Mutating a nanobody against a Gammaproteobacteria NAD(P)-dependent oxidoreductase

Target oxidoreductase: MTHRQKKIGFIGIGLMGKPMCLRLLAAGFSVTVWNRSAAKLKPVLDAGATAATSVADLVRQSDVLLLCLADTAVVEMISRTQIFPHVTANTLMIDLSSIAPEATRQLADEAQQVGARWVDAPVSGGTKGAESGTLAIMAGG

Starting nanobody, numbered sequentially along the chain: QVQLQESGGGLVQAGGSLRLSCAVSGITDDDYYAYWYRQAPGKQRELVAIIVRDVPPYYADSAKGRFTISRDNTKNTVYLQMDNLKPEDTAVYYCNAYIDSTRYWGQGTQVTVSS

Modelled complex:
């Protein structure tokens, strides 16, 4: 099974999320996207992404979920109310967001309880470093 | 430029209700994260509720079942309806919005719940 067969859900298309999503699309991945501002989706939709109607629907159809959200509180809220209830077995979650380390530990434990795996992929060196780290994680997967 | 203006605080007896408003101005994109926080005297500021497009609102455990966050996008106003108020709800309530990677705070509105 090649990594290009994985269905990717991308939650958060902002300053850092947009270039990562565009890179995944350029690499041939199938990407479904959601963002709080629907207007900000246009560049990634033009590049071949599909818009999700809800985070829950995006989660149910994804093998890999990438998160790039505003803060700890939003990551916790989206994860606990919209992601964990809809995760199927073997879902890989990659958090690109900048959140509190204790929150990351708690969310990783909660993900494991629902059969998912949480990976913190810090953005070092900007979007180039984040892209390389995310691709390595999905390949090692 | 972007400004948040809270209103609706005041003194209320326990068991009563208040509706807080937060007018958001100076924006061109009405699709943003909106938050209510509160800070009681001598305590750290704590999250009360979050609202964002197409996601059910989030509530802290202390607010669940009693408080309702909502917004009116035509008026760019965020509300916090607080029912069955308790003395421990006494605090300054702050509106907060995260817009285009920048966080904005209101000045706060005092809520005092007497027994």
């Amino acid at each position: 099974m090649t990594h290009r067969q994985k269905k990717i859900g991308f939650i958060g298309i902002g300053l850092m999320g947009k270039p990562m999503c565009l890179r995944l699309l350029a690499a041939g991945f199938s990407v479904t996207v959601w963002n709080r501002s629907a207007a900000k989706l246009k560049p990634v939709l033009d590049a071949g992404a599909t818009a999700a109607t809800s985070v829950a629907d995006l989660v149910r159809q994804s093998d890999v979920l990438l998160l790039c959200l505003a803060d700890t509180a939003v990551v916790e809220m989206i994860s606990r109310t919209q992601i964990f209830p809809h995760v199927t077995a073997n879902t890989l979650m990659i958090d690109l967001s900048s959140i509190a380390p204790e929150a990351t530990r708690q969310l990783a434990d909660e993900a494991q309880q629902v059969g998912a795996r949480w990976v913190d992929a810090p953005v070092s060196g900007g979007t180039k470093g984040a892209e390389s780290g995310t691709l390595a994680i999905m390949a090692g997967g | 430029q972007v400004q948040l203006q809270e209103s609706g605080g005041g003194l209320v007896q326990a068991g009563g209700s208040l509706r807080l408003s937060c007018a958001v101005s100076g924006i061109t994109d009405d699709d943003y994260y909106a938050y209510w926080y509160r800070q009681a005297p001598g305590k750290q500021r704590e999250l009360v509720a979050i609202i964002v497009r197409d996601v059910p609102p989030y509530y802290a455990d202390s607010a669940k079942g009693r408080f309702t966050i909502s917004r009116d996008n035509t008026k760019n106003t965020v509300y916090l309806q607080m029912d069955n108020l308790k003395p421990e709800d006494t605090a300054v309530y702050y509106c907060n919005a995260y817009i285009d990677s920048t966080r904005y705070w209101g000045q706060g509105t005092q809520v005092t719940v007497s027994s």

Every structure and binding outcome here is a computed prediction, not a measurement.

Trial 1. Q: In the nanobody's CDR1, Y35 hydrogen bonds to target D71 and rests against V74. What does Y35N do? A: It is expected to reduce affinity, and the complex has no reliable predicted pose. Asparagine can form hydrogen bonds, but it is probably too short to reach D71 or cover V74 as tyrosine does.

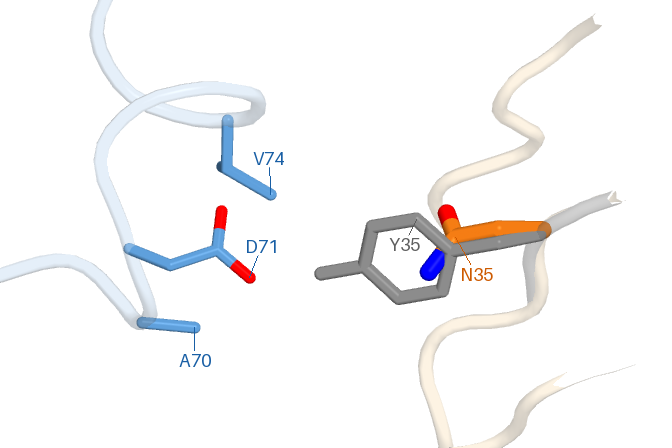
Y35N laid onto the earlier design's pose near target A70, D71 and V74, with the old side chain gray, the new one orange and target residues blue. Throughout, dashed lines are the polar contacts of just the one model drawn; a bond that most other predictions lack is treated as absent in the text.

Trial 2. Q: Nanobody Y33 lies against target R36, A70 and V74, Y35 bonds to D71, and Y98 in CDR3 touches A70. How do Y33V, Y35K and Y98I fare together? A: The variant scores below the starting design, with no dependable binding mode. Removing these aromatic rings probably strips away much of the surface that fits around target A70 and V74, though no single mutation can be blamed.

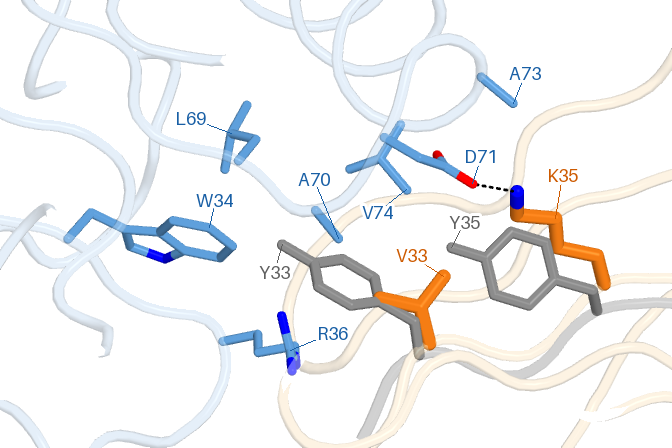
Y33V and Y35K near target R36, A70, D71 and V74.

Trial 3. Q: What if only Y98, the nanobody's contact with target A70, is changed, by Y98R? A: Computed binding goes down, and the nanobody's placement becomes uncertain. Although the acidic target D71 is nearby, a flexible, charged side chain seems a poor substitute for a ring lying against alanine.

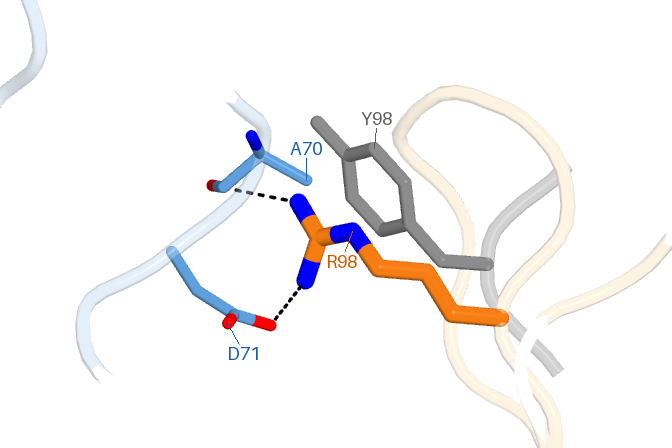
Y98R near target A70 and D71.

Trial 4. Q: V52 in the nanobody's CDR2 sits against target R36. What is the effect of V52E? A: It comes out behind the starting design in the prediction, without a trustworthy pose. Glutamate might in principle pair with arginine, but its length and charge may be hard to accommodate this close to the target.

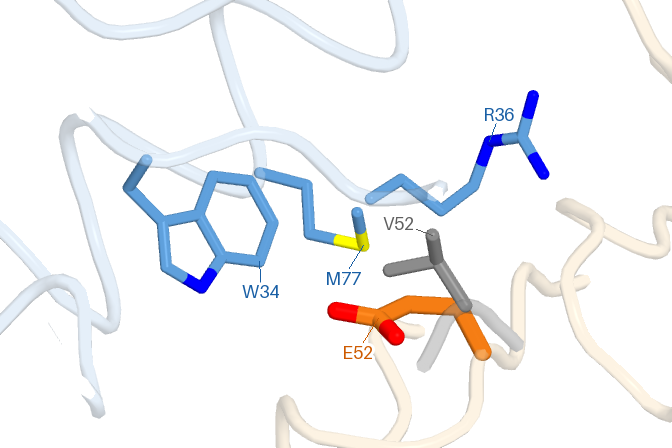
V52E near target W34, R36 and M77.

Trial 5. Q: How does V52S fare at the same position beside target R36? A: It is expected to enhance affinity and becomes the best design so far. S52 keeps the contact with R36. Elsewhere, framework L47 now meets target A73, nanobody V55 reaches M77, and Y58 hydrogen bonds to R80. Taken with the glutamate result, this suggests that a small, neutral residue lets CDR2 settle against the target helix carrying those residues.

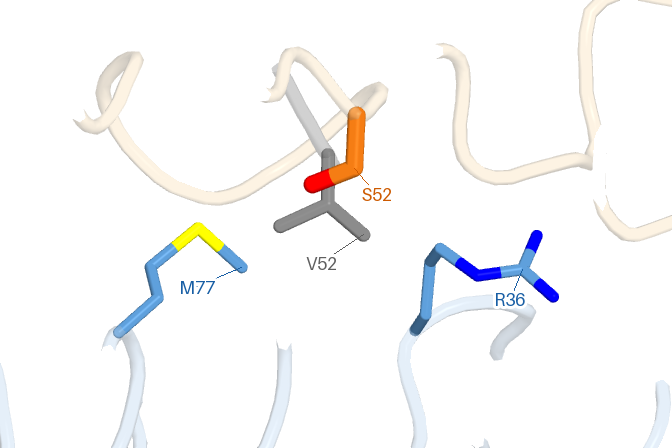
V52S near target R36 and M77.

Trial 6. Q: With S52 in place, nanobody D31 forms a salt bridge and a backbone hydrogen bond with target R36, and also bonds to S37. Nanobody V55 touches target W34, M77, I78 and Q82, while S101 only grazes L15. What follows from D31N, V55M and S101D together? A: Computed binding goes up, and all three are carried forward. N31 gives up the salt bridge and S37, but keeps its backbone bond and adds a hydrogen bond to the backbone of R36. M55 lies against M77 and I78, and D101 forms a salt bridge with target K40. Nanobody Y58 gains contact with E76, while I50 loses A73. The new charge pair and methionine's fit on a nonpolar patch are plausible contributors, but their effects cannot be separated from that of D31N.

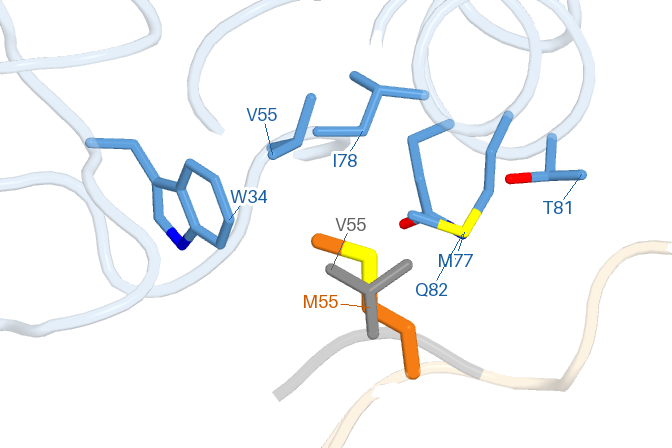
V55M near target W34, M77, I78, T81 and Q82.

Trial 7. Q: Nanobody A34, between Y33 and Y35, has no lasting contact with the target. What does A34P do? A: The variant scores below the best design so far. P34 makes no lasting contact either, so direct contacts do not explain the result. Proline restricts the backbone and lacks an amide hydrogen, which may disturb the strand that positions the neighboring tyrosines.

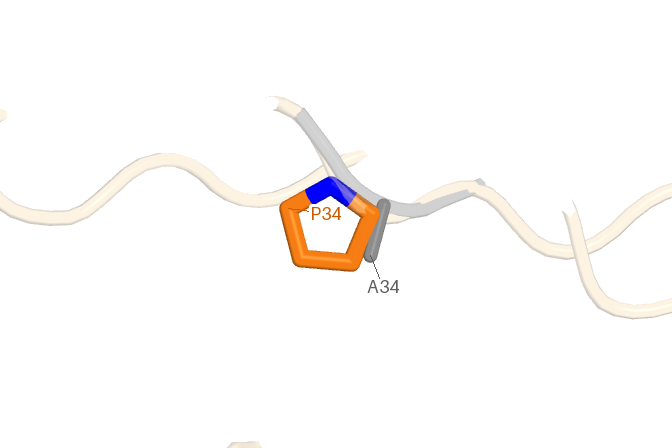
A34P, with no target residue close enough to be drawn.

Trial 8. Q: Y58 in the nanobody's CDR2 spreads over target E76, M77, R80 and T81 and hydrogen bonds to R80. What happens with Y58M? A: Computed binding stays about level, and the mutation is not kept. M58 touches only E76 and M77, while nanobody N31 packs against R36 and I50 regains A73. Either the tyrosine's reach to R80 and T81 adds little, or these adjustments make up for its loss.

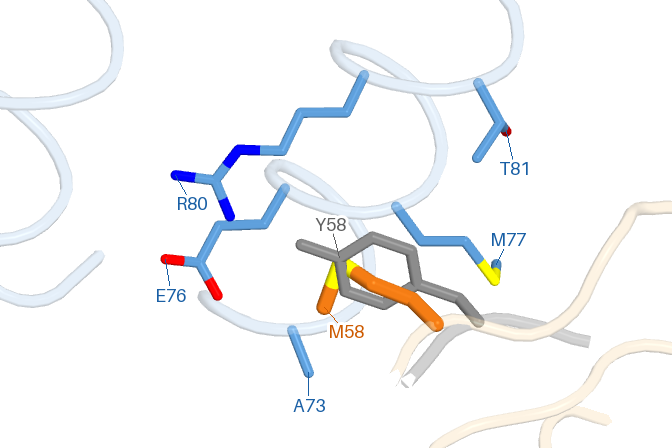
Y58M near target E76, M77, R80 and T81.

Trial 9. Q: Nanobody Y98 still rests on target A70. How does Y98K compare with the best design so far? A: It comes out far behind in the prediction. This is despite K98 touching A70 and hydrogen bonding to its backbone, and nanobody I50 regaining A73. As with arginine, the likely problem is replacing a broad, rigid ring with a flexible cation, a cost the added hydrogen bond does not appear to repay.

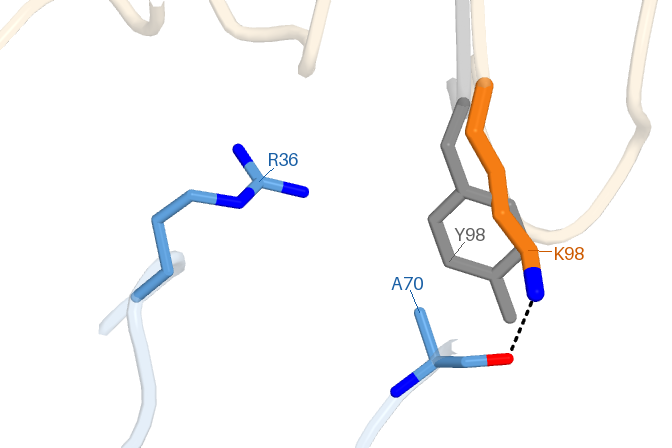
Y98K near target R36 and A70.

Trial 10. Q: Nanobody Y35 now hydrogen bonds to target D71 and lies against D71 and A73. What is the effect of Y35F, which removes just the hydroxyl? A: It is expected to reduce affinity sharply. F35 packs against A73 and V74, and nanobody I50 again meets A73, but position 35 loses its hold on D71. Together with Y35N, this suggests that the site needs a hydrogen bond donor held at the full reach of a tyrosine.

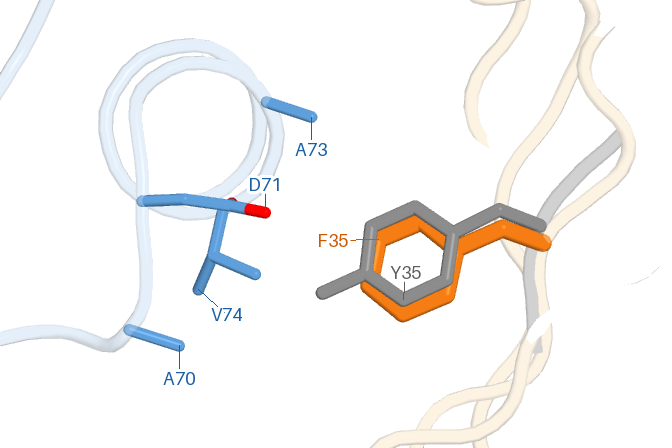
Y35F near target A70, D71, A73 and V74.

Trial 11. Q: R103 in the nanobody's CDR3 lies against target D71 and forms a salt bridge with it. What does R103G do? A: Computed binding goes down steeply, and no convincing pose remains. Glycine cannot pair with D71, and it may also loosen CDR3. The result supports the idea that this target aspartate is an anchor, held by both Y35 and R103.

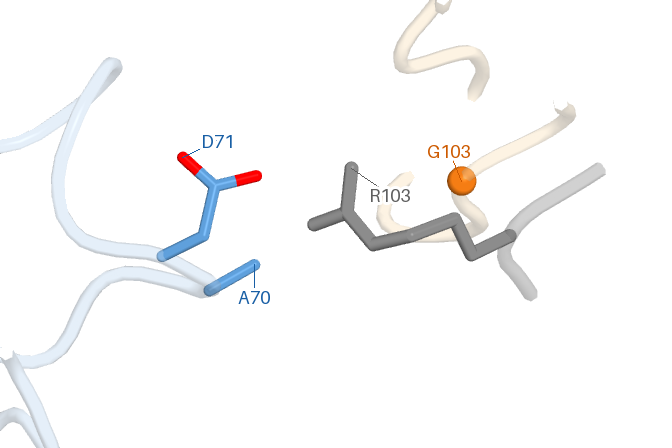
R103G near target A70 and D71.

Trial 12. Q: Nanobody Y33 now spans target R36, V74 and M77. How does Y33S fare? A: It scores far below the best design so far, with no settled position on the target. Serine retains a hydroxyl but cannot cover the arginine's long side chain and the nonpolar face of the helix. The ring's bulk is probably what matters, which is also consistent with the variant containing Y33V.

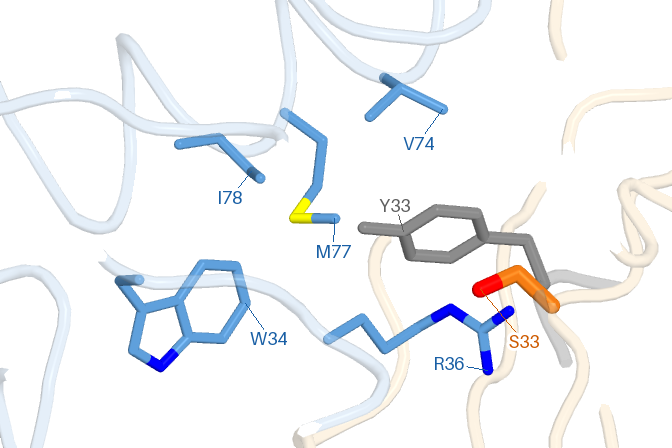
Y33S near target W34, R36, V74, M77 and I78.

Trial 13. Q: Nanobody Y58 still covers target E76, M77, R80 and T81, with its hydrogen bond to R80. What follows from Y58N? A: The variant comes out ahead in the prediction and becomes the best design so far. N58 touches only M77, while nanobody S52 now meets M77, I50 regains A73, and N31 packs against R36. Since methionine was also tolerated, the ring and its bond to R80 appear dispensable. The shorter asparagine may let the rest of CDR2 sit more snugly on the helix.

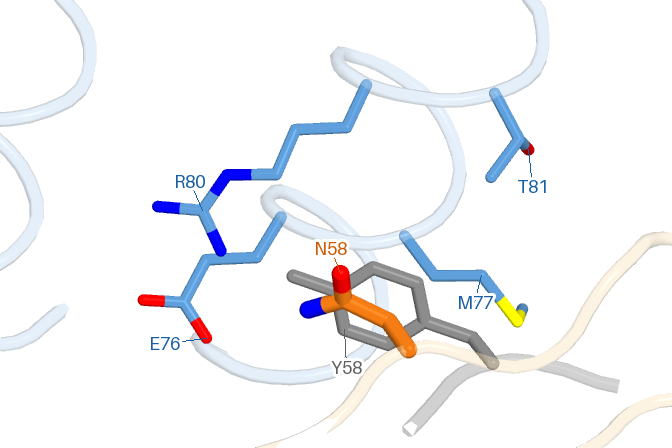
Y58N near target E76, M77, R80 and T81.

Trial 14. Q: With N58 carried forward, nanobody I50 in CDR2 nestles against target A73, V74 and M77. What is the effect of I50Y? A: A large reduction in affinity is expected, and the complex cannot be placed with confidence. Isoleucine seems already to fill the space against this nonpolar stretch of helix, so a longer ring with a polar tip probably crowds it.

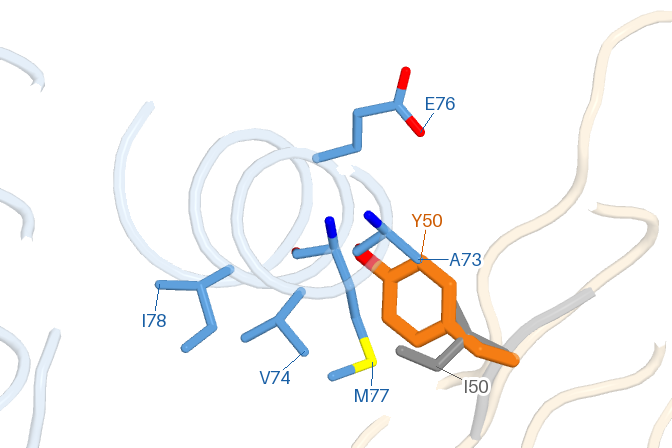
I50Y laid onto the earlier design's pose near target A73, V74 and M77.

Trial 15. Q: Nanobody Y35 bonds to target D71 and touches A73, I50 contacts A73, V74 and M77, and P56 rests on T81. How do Y35L, I50W and P56D fare together? A: They come out far behind in the prediction, with no reliable pose. Leucine cannot hydrogen bond to D71, and tryptophan is bulkier still than the tyrosine tried at position 50. Either could account for the result, so the effect of P56D remains unknown.

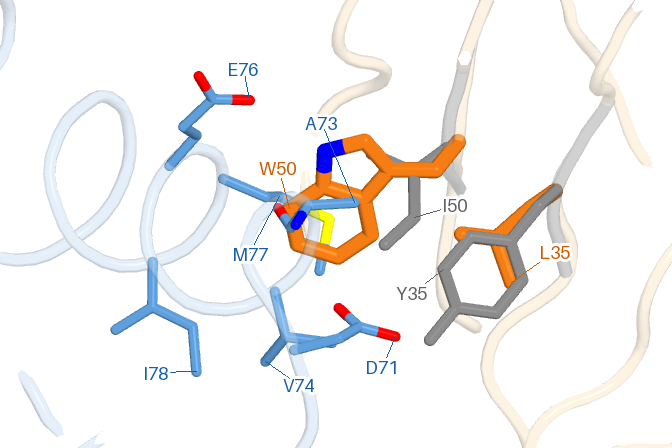
I50W and Y35L laid onto the earlier design's pose near target D71, A73, V74 and M77.

The best design overall is that of trial 13, carrying D31N, V52S, V55M, Y58N and S101D. It scores far above the starting nanobody in the prediction, and its interface is modelled with confidence.

Final nanobody: QVQLQESGGGLVQAGGSLRLSCAVSGITDDNYYAYWYRQAPGKQRELVAIISRDMPPNYADSAKGRFTISRDNTKNTVYLQMDNLKPEDTAVYYCNAYIDDTRYWGQGTQVTVSS

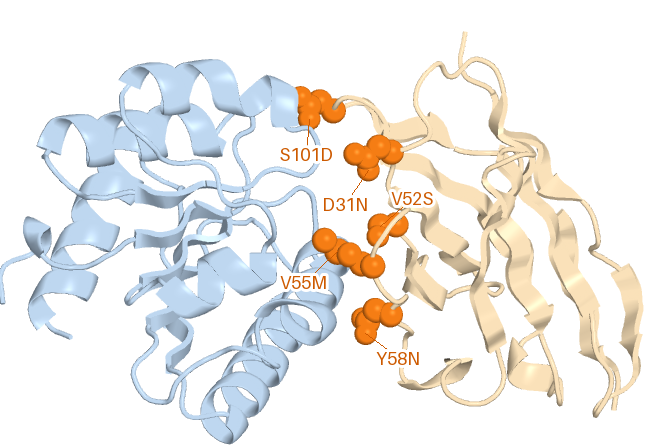
The whole final complex, with the target pale blue, the nanobody pale orange and the side chains that differ from the start as orange spheres.

The predictions favor a binder that grips the target's A70 and D71 loop and covers the adjoining helix. At the loop, they favor tyrosine at nanobody position 35 to hydrogen bond to D71, arginine at 103 to pair with it, and tyrosine at 98 against A70. On the helix, they favor an aromatic ring at 33, reaching from target R36 to V74 and M77, and a medium-sized aliphatic residue at 50, with framework L47 alongside on A73. Small, neutral, polar side chains are preferred at nanobody 52 and 58, both beside target M77.

Around this core, the final model has nanobody N31 bonding to target R36, M55 against W34, I78 and Q82, and D101 paired with K40. These three are supported only as a group.

The predictions argue against removing the hydroxyl at nanobody 35, shrinking 33 or 103, and introducing a positive charge at 98, glutamate at 52, a large ring at 50 or proline at 34.